User: How can an antibody grip helices that mix charged glutamates with greasy side chains, when burying a charge costs it its water? My target is Toxin Y4kP, and the binder is an antibody Fv.

Target sequence: MLIFWLEAAELDAIEILEYIAQDNITAAYGVYEAIQQQVNHLAEHPKLGRIRRVKGTRELVISGTPYIVAYRVMGEIIQILRILHGAQKWERQFLS

Starting design: VH: QITLKESGPTLVKPTQTLTLTCTVSGFSVAEKSVHWIRQPPGKALEWLGVIFWDGKKRYNAAFMSRLTITKDNSKNQVVLTMNNMDPVDTATYYCARMLGWPSGFGYWGQGTLVTVSS VL: DIQMTQSPSSLSASVGDRVTITCKASQDIAIFLAWYQQKPGKAPKLLIYDASKLQTGVPDRFSGSGYGTDFTFTISSLQPEDIATYFCQQYLLYPPTFGQGTKLEIK

Co-folded model of the target and the binder:
Amino acid sequence: MLIFWLEAAELDAIEILEYIAQDNITAAYGVYEAIQQQVNHLAEHPKLGRIRRVKGTRELVISGTPYIVAYRVMGEIIQILRILHGAQKWERQFLS
Amino acid sequence: QITLKESGPTLVKPTQTLTLTCTVSGFSVAEKSVHWIRQPPGKALEWLGVIFWDGKKRYNAAFMSRLTITKDNSKNQVVLTMNNMDPVDTATYYCARMLGWPSGFGYWGQGTLVTVSS
Amino acid sequence: DIQMTQSPSSLSASVGDRVTITCKASQDIAIFLAWYQQKPGKAPKLLIYDASKLQTGVPDRFSGSGYGTDFTFTISSLQPEDIATYFCQQYLLYPPTFGQGTKLEIK
Repeated sequence: MLIFWLEAAELDAIEILEYIAQDNITAAYGVYEAIQQQVNHLAEHPKLGRIRRVKGTRELVISGTPYIVAYRVMGEIIQILRILHGAQKWERQFLS
Repeated sequence: QITLKESGPTLVKPTQTLTLTCTVSGFSVAEKSVHWIRQPPGKALEWLGVIFWDGKKRYNAAFMSRLTITKDNSKNQVVLTMNNMDPVDTATYYCARMLGWPSGFGYWGQGTLVTVSS
Repeated sequence: DIQMTQSPSSLSASVGDRVTITCKASQDIAIFLAWYQQKPGKAPKLLIYDASKLQTGVPDRFSGSGYGTDFTFTISSLQPEDIATYFCQQYLLYPPTFGQGTKLEIK
């Protein structure tokens, strides 16, 4: 399956990376690698993330980080919607 | 096919305001961020700022006091406004888009040379 | 801001030569570095991103390596069409910053 990142998710990733990198470049790179590797697993395992409050969406917990990737499966495409800190709630707006 | 094209005046007098328009096709500025980058003759590229898909902006601190980036989603255009131009601001101005996160700038306009002189 | 310093500032080589250009960041940028080719009067063209990944459509004679502060760009066998200026750029922290460029000429 193809993985497609919405701009909102790409911007989340940039901001997270920049936030961590201000204090710890090695940790920032570790978070980057963890997100890339675990999101890429969705191409072969699209239902790996748990179904959540917003219908049609799933959440993948990124192991080894406090981050969660919100995504949805749309035919042969996996759409990466947002990257959230584990303490953040689904009250943040998602584009439907 | 993705294209970006800069348009605006090529000659500006010192103290005047520069306004450049980036006209985009092949993607929507409501969905993708667009950056402004300039290159003084014979010198390194300088990143000026970005307007994000949601309309939020980020500016290089060196230009922040005189730089404004806006967009018009219906025209698929991004506008750079730079106040109080000086001869040192003579450069080729580009609009550009990243390939995706994380990567460099994969899509560039052809650039427009802006000369600032009396 | 993160300073990007290239070496050398200019380089002259023969067709078929191996060409190496270096880029040094003023602080650790991990792998978040790109390399560009720019021909006179043209916009930059992205060749390499993430220090070592080749952009689609770029010939495999171009390569990059490095991590942290020291990065290397290599053309394994110089071709006539490779006459250009080459720049590095970091994209770990805002503002993204560029090297001053290396002008490559054919002997």

Expert: It must cover nonpolar surface while giving any buried polar groups new partners. The structures and binding effects here are computed, so experiments might show something different. Binder residues carry HC or LC, for heavy or light chain, and are numbered sequentially along each chain; unprefixed residues are the target's. Each trial is compared with the reference, the best design so far.

User: Verdict on HC P102L?

Expert: Predicted to be neutral, so the reference stands. In CDR-H3, leucine rests against the target's Tyr32 as proline does. Other binder residues lose touch with Ile14, Leu17 and Glu18, at no evident net cost.

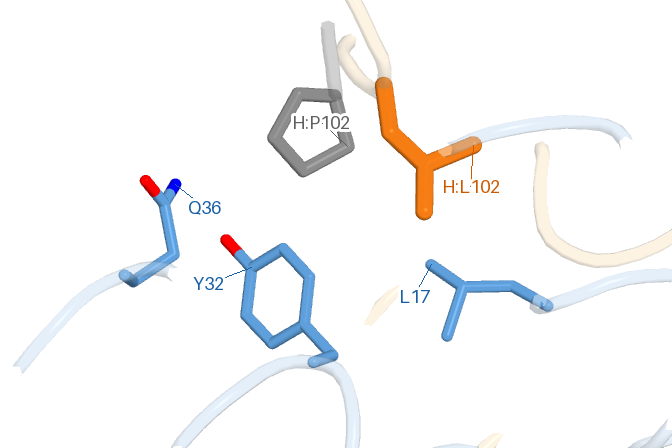
HC P102L near Leu17, Tyr32 and Gln36, with the old side chain gray, the new one orange and target residues blue. The close-ups each come from a single predicted structure, whose polar contacts are dashed; a bond that most other predictions lack is treated as absent in the text.

User: What is the net effect of HC S33D on binding?

Expert: A large predicted loss. HC Ser33, in CDR-H1, hydrogen-bonds to Glu7 through both backbone and side chain, whereas the variant cannot be placed reliably. Aspartate probably repels that glutamate, and serine stays.

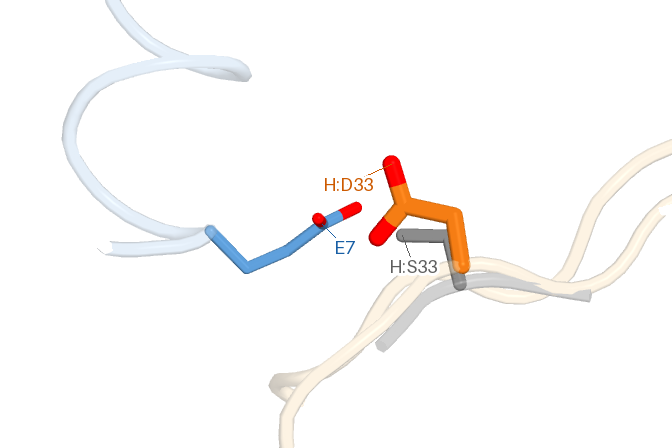
HC S33D beside target Glu7, overlaid on the reference pose.

User: Estimate whether LC Y94E improves, impairs or maintains binding.

Expert: It is expected to maintain binding, leaving the reference unchanged. LC Tyr94, in CDR-L3, lies against Ile14 and Glu18 and makes a backbone hydrogen bond to the latter. Glutamate only grazes Glu18, so the contacts do not explain this tolerance.

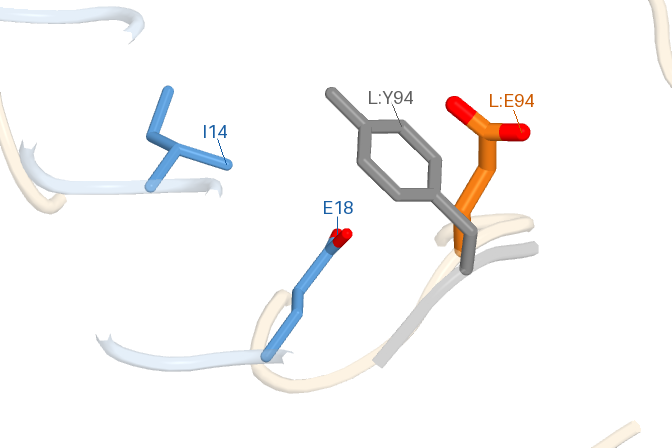
LC Y94E with target Ile14 and Glu18.

User: Verdict on LC K53R + LC L92N?

Expert: Strongly detrimental in the prediction, and neither is kept. LC Lys53 in CDR-L2 only brushes Tyr32, while LC Leu92 in CDR-L3 sits against Ala21. The variant has no dependable pose. A polar amide may suit that nonpolar spot poorly, but either replacement could be responsible.

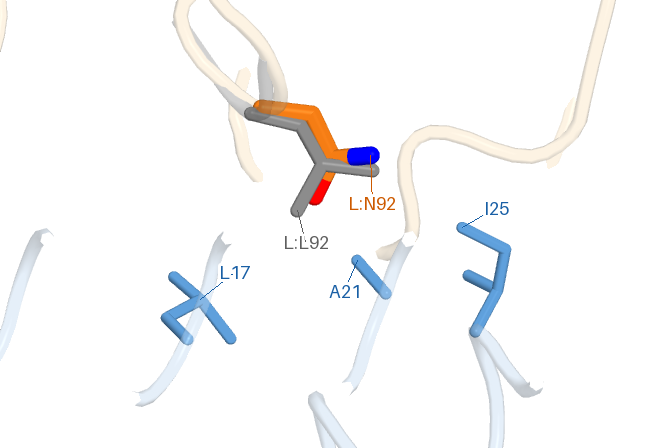
LC L92N near target Leu17, Ala21 and Ile25, overlaid on the reference pose.

User: What is the net effect of altering the reference with HC M98R?

Expert: A large gain in predicted binding, making this the reference. HC Met98, in CDR-H3, has no consistent target contact. Arginine forms salt bridges with Glu7 and Glu10 and leans on Ile14. Its positive tip plausibly compensates the acidic patch while its long stem covers nonpolar surface.

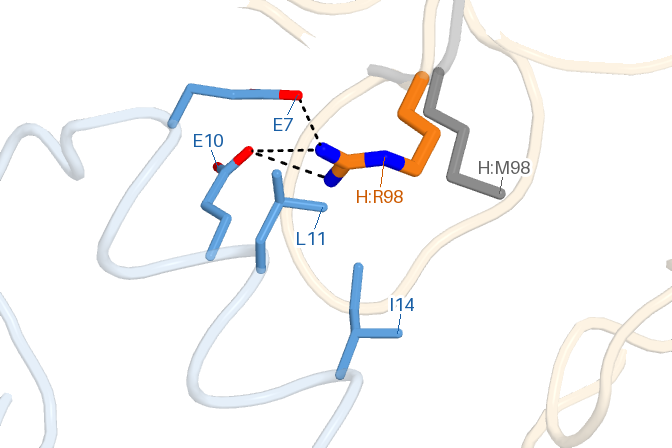
HC M98R among target Glu7, Glu10, Leu11 and Ile14.

User: Does HC P102Y improve, impair or maintain binding?

Expert: It is expected to impair binding greatly, so proline stays. Tyrosine keeps the Tyr32 contact and reaches Ile14 and Leu17, but HC Arg98 and HC Trp101 lose Ile14, and LC Phe32 loses Leu17. The ring may displace its neighbours, outweighing new polar links from HC Lys32 to Glu10 and HC Trp101 to Gln36.

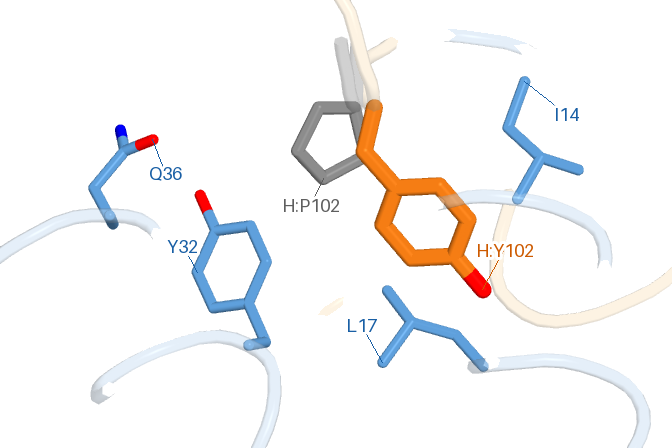
HC P102Y with target Ile14, Leu17, Tyr32 and Gln36.

User: Verdict on HC R58F?

Expert: Predicted to be highly detrimental, and it is dropped. HC Arg58, in CDR-H2, forms a salt bridge with Glu18, while the variant finds no trustworthy placement. Phenylalanine cannot pair with a charge, which is the likely cause.

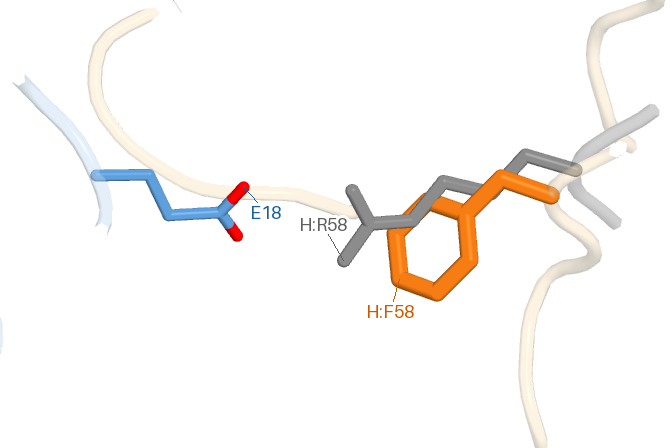
HC R58F beside target Glu18.

User: What net effect does HC P102T have?

Expert: A loss in modelled binding, so the reference holds. Threonine still meets Tyr32, but HC Arg98 loses its salt bridges to Glu7 and Glu10. Proline's rigid ring may help the loop aim that arginine, which was absent when leucine proved tolerable here.

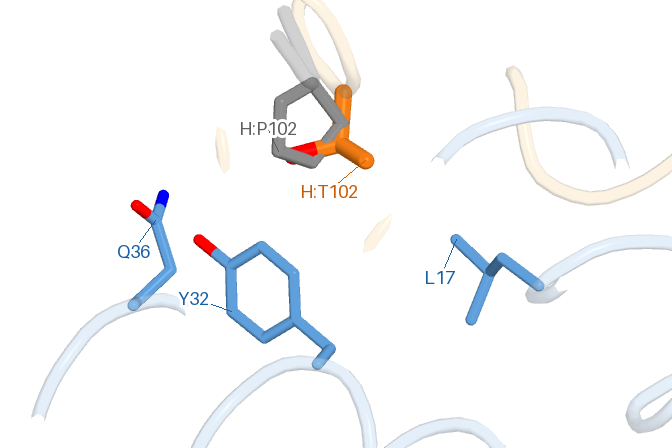
HC P102T near target Leu17, Tyr32 and Gln36.

User: Estimate how HC W101F affects binding.

Expert: It is predicted to impair binding and is not kept. HC Trp101, in CDR-H3, spans Trp5, Glu10, Ala13, Ile14, Leu17, Tyr32, Ile35 and Gln36. Phenylalanine retains the backbone hydrogen bond to Glu10 but packs only against Trp5, Ala13, Tyr32 and Gln36. The smaller ring seems to underfill the pocket.

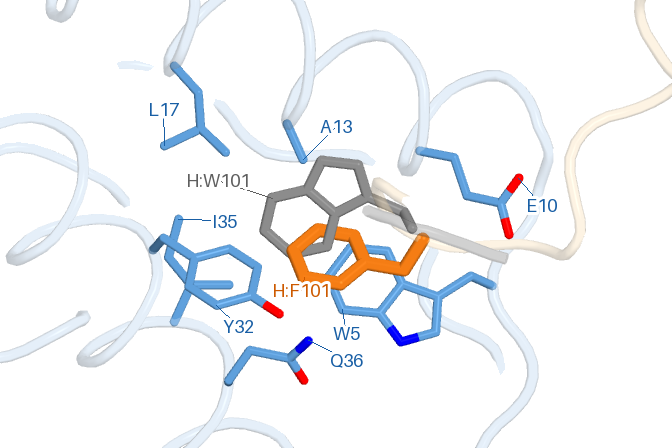
HC W101F among target Trp5, Glu10, Ala13, Leu17, Tyr32, Ile35 and Gln36.

User: Verdict on HC K32Y + HC P102W?

Expert: Severely detrimental, as computed, and both are discarded. In the reference, HC Lys32 of CDR-H1 lies along Glu7 and HC Pro102 touches Tyr32. The variant's pose is too uncertain to read. Lost positive charge or a crowded loop could matter, but this trial cannot separate them.

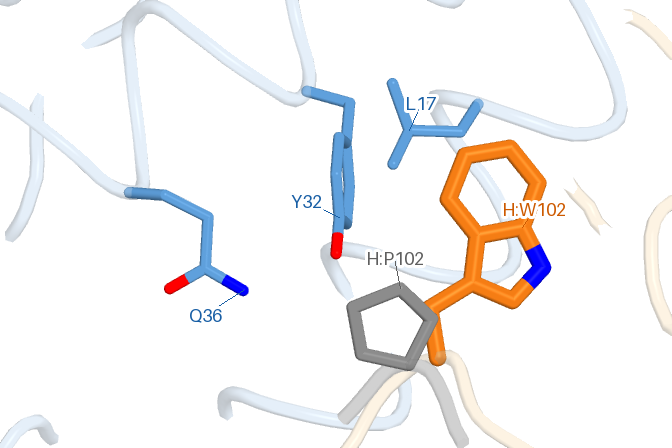
HC P102W with target Leu17, Tyr32 and Gln36.

User: What is the net effect of HC W101T?

Expert: A large loss in predicted binding, so tryptophan remains. Its broad footprint shrinks to packing and a hydrogen bond at Glu10. HC Pro102 picks up Ile14, but HC Arg98 loses its salt bridges. Together with phenylalanine's milder loss, this suggests that the pocket rewards a large aromatic.

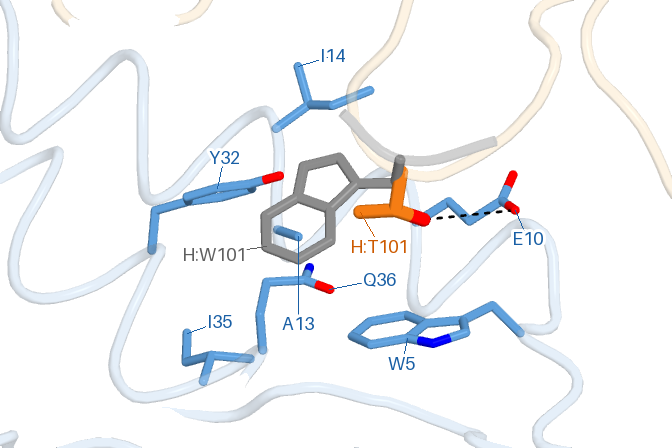
HC W101T among target Trp5, Glu10, Ala13, Ile14, Tyr32, Ile35 and Gln36.

User: Estimate whether HC F52H improves, impairs or maintains binding.

Expert: It is expected to improve binding, and joins HC M98R in the reference. Both rings at this CDR-H2 position rest on Leu11, so the contacts leave the gain unexplained. A more polar ring might better suit the acidic surroundings.

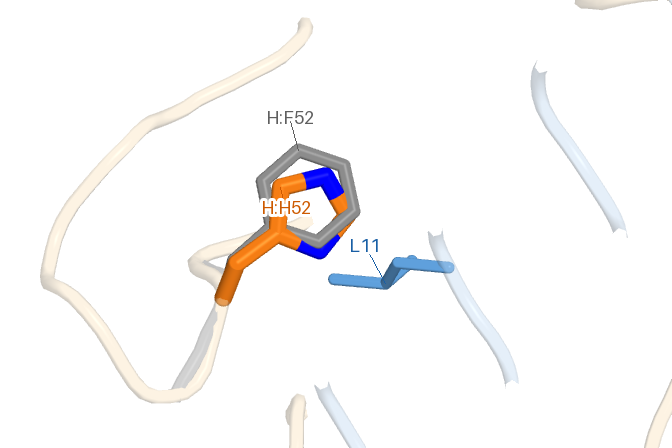
HC F52H beside target Leu11.

User: Verdict on HC R98S?

Expert: Predicted to be strongly detrimental, so arginine stays. Serine makes no lasting contact, giving up the Glu7 and Glu10 salt bridges and the Ile14 packing. Elsewhere, backbone hydrogen bonds rearrange and HC Pro102 loses Leu17. Since long, neutral methionine also fares poorly, charge probably matters along with reach.

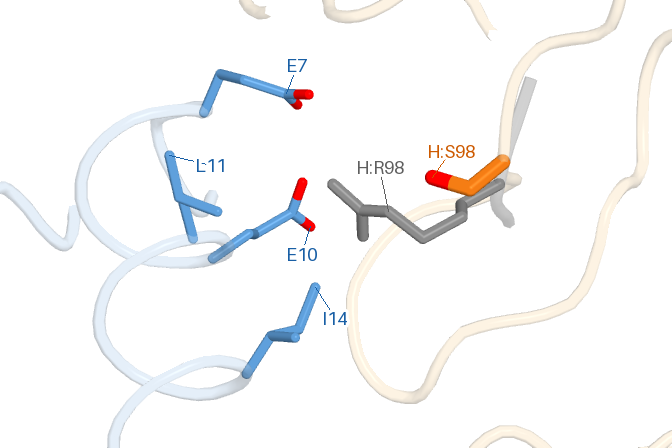
HC R98S among target Glu7, Glu10, Leu11 and Ile14.

User: What is the net effect of LC D28N + LC F32I?

Expert: A large computed loss in binding, and neither CDR-L1 replacement is kept. LC Asn28 touches Ile25 as aspartate does. LC Phe32 covers Leu17, Tyr29 and Tyr32, whereas isoleucine reaches only Tyr32. That points toward the missing ring, although neither replacement is tested alone.

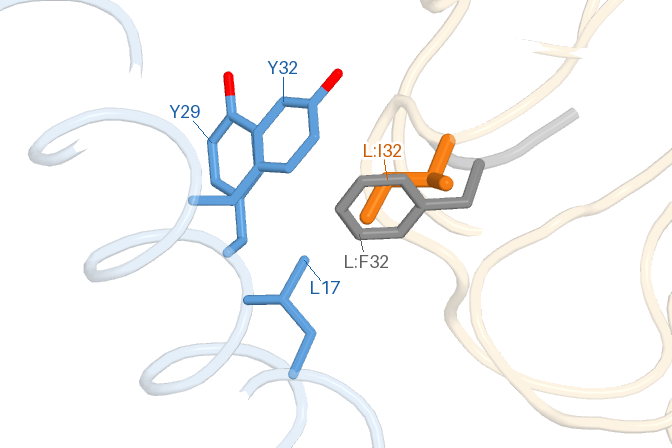
LC F32I with target Leu17, Tyr29 and Tyr32.

User: Does HC W53Y + LC L92I improve, impair or maintain binding?

Expert: It is predicted to improve binding, and both enter the reference. In CDR-H2, HC Tyr53 keeps tryptophan's contacts with Glu7 and Ala8 and adds Leu11. LC Ile92 keeps leucine's contacts with Ala21 and Ile25 and adds Leu17. LC Ala30 and LC Phe32 also gain Ile25, and LC Leu93 gains Ala21. The shapes may fit more closely, but the credit belongs to the pair.

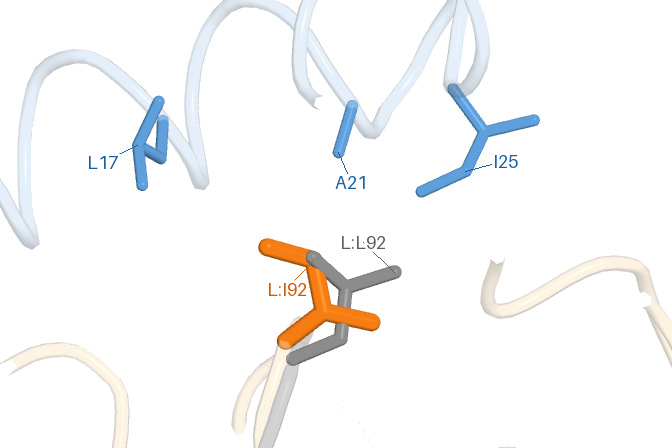
LC L92I near target Leu17, Ala21 and Ile25.

User: Which design ranks highest overall?

Expert: The one carrying HC F52H + HC W53Y + HC M98R + LC L92I. Its predicted binding is far better than the start's, and its interface is modelled with confidence.

Final design: VH: QITLKESGPTLVKPTQTLTLTCTVSGFSVAEKSVHWIRQPPGKALEWLGVIHYDGKKRYNAAFMSRLTITKDNSKNQVVLTMNNMDPVDTATYYCARRLGWPSGFGYWGQGTLVTVSS VL: DIQMTQSPSSLSASVGDRVTITCKASQDIAIFLAWYQQKPGKAPKLLIYDASKLQTGVPDRFSGSGYGTDFTFTISSLQPEDIATYFCQQYILYPPTFGQGTKLEIK

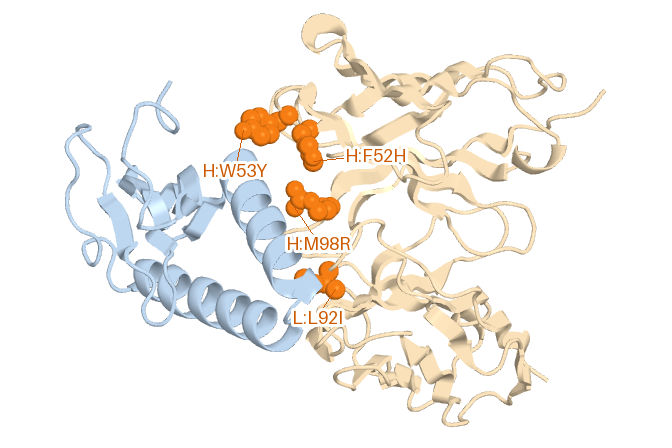
The whole complex, with the target pale blue, the binder pale orange and the side chains that differ from the start as orange spheres.

User: What does this target want from a binder?

Expert: The predictions favor long, positive side chains facing its glutamates: HC Arg98 for Glu7 and Glu10, and HC Arg58 for Glu18. They also favor a large aromatic, HC Trp101, in the pocket around Trp5 and Tyr32, with compact HC Pro102 alongside and a small hydrogen-bonding residue, HC Ser33, at Glu7.

Around that core, they prefer HC His52 against Leu11. Evidence from paired replacements tentatively supports HC Tyr53, aromatic LC Phe32 and nonpolar LC Ile92, while LC position 94 appears more forgiving.

They disfavor placing an acid next to Glu7, removing either arginine, shrinking the tryptophan, or putting threonine or a bulky aromatic at HC position 102, where added contacts can come at the neighbours' expense.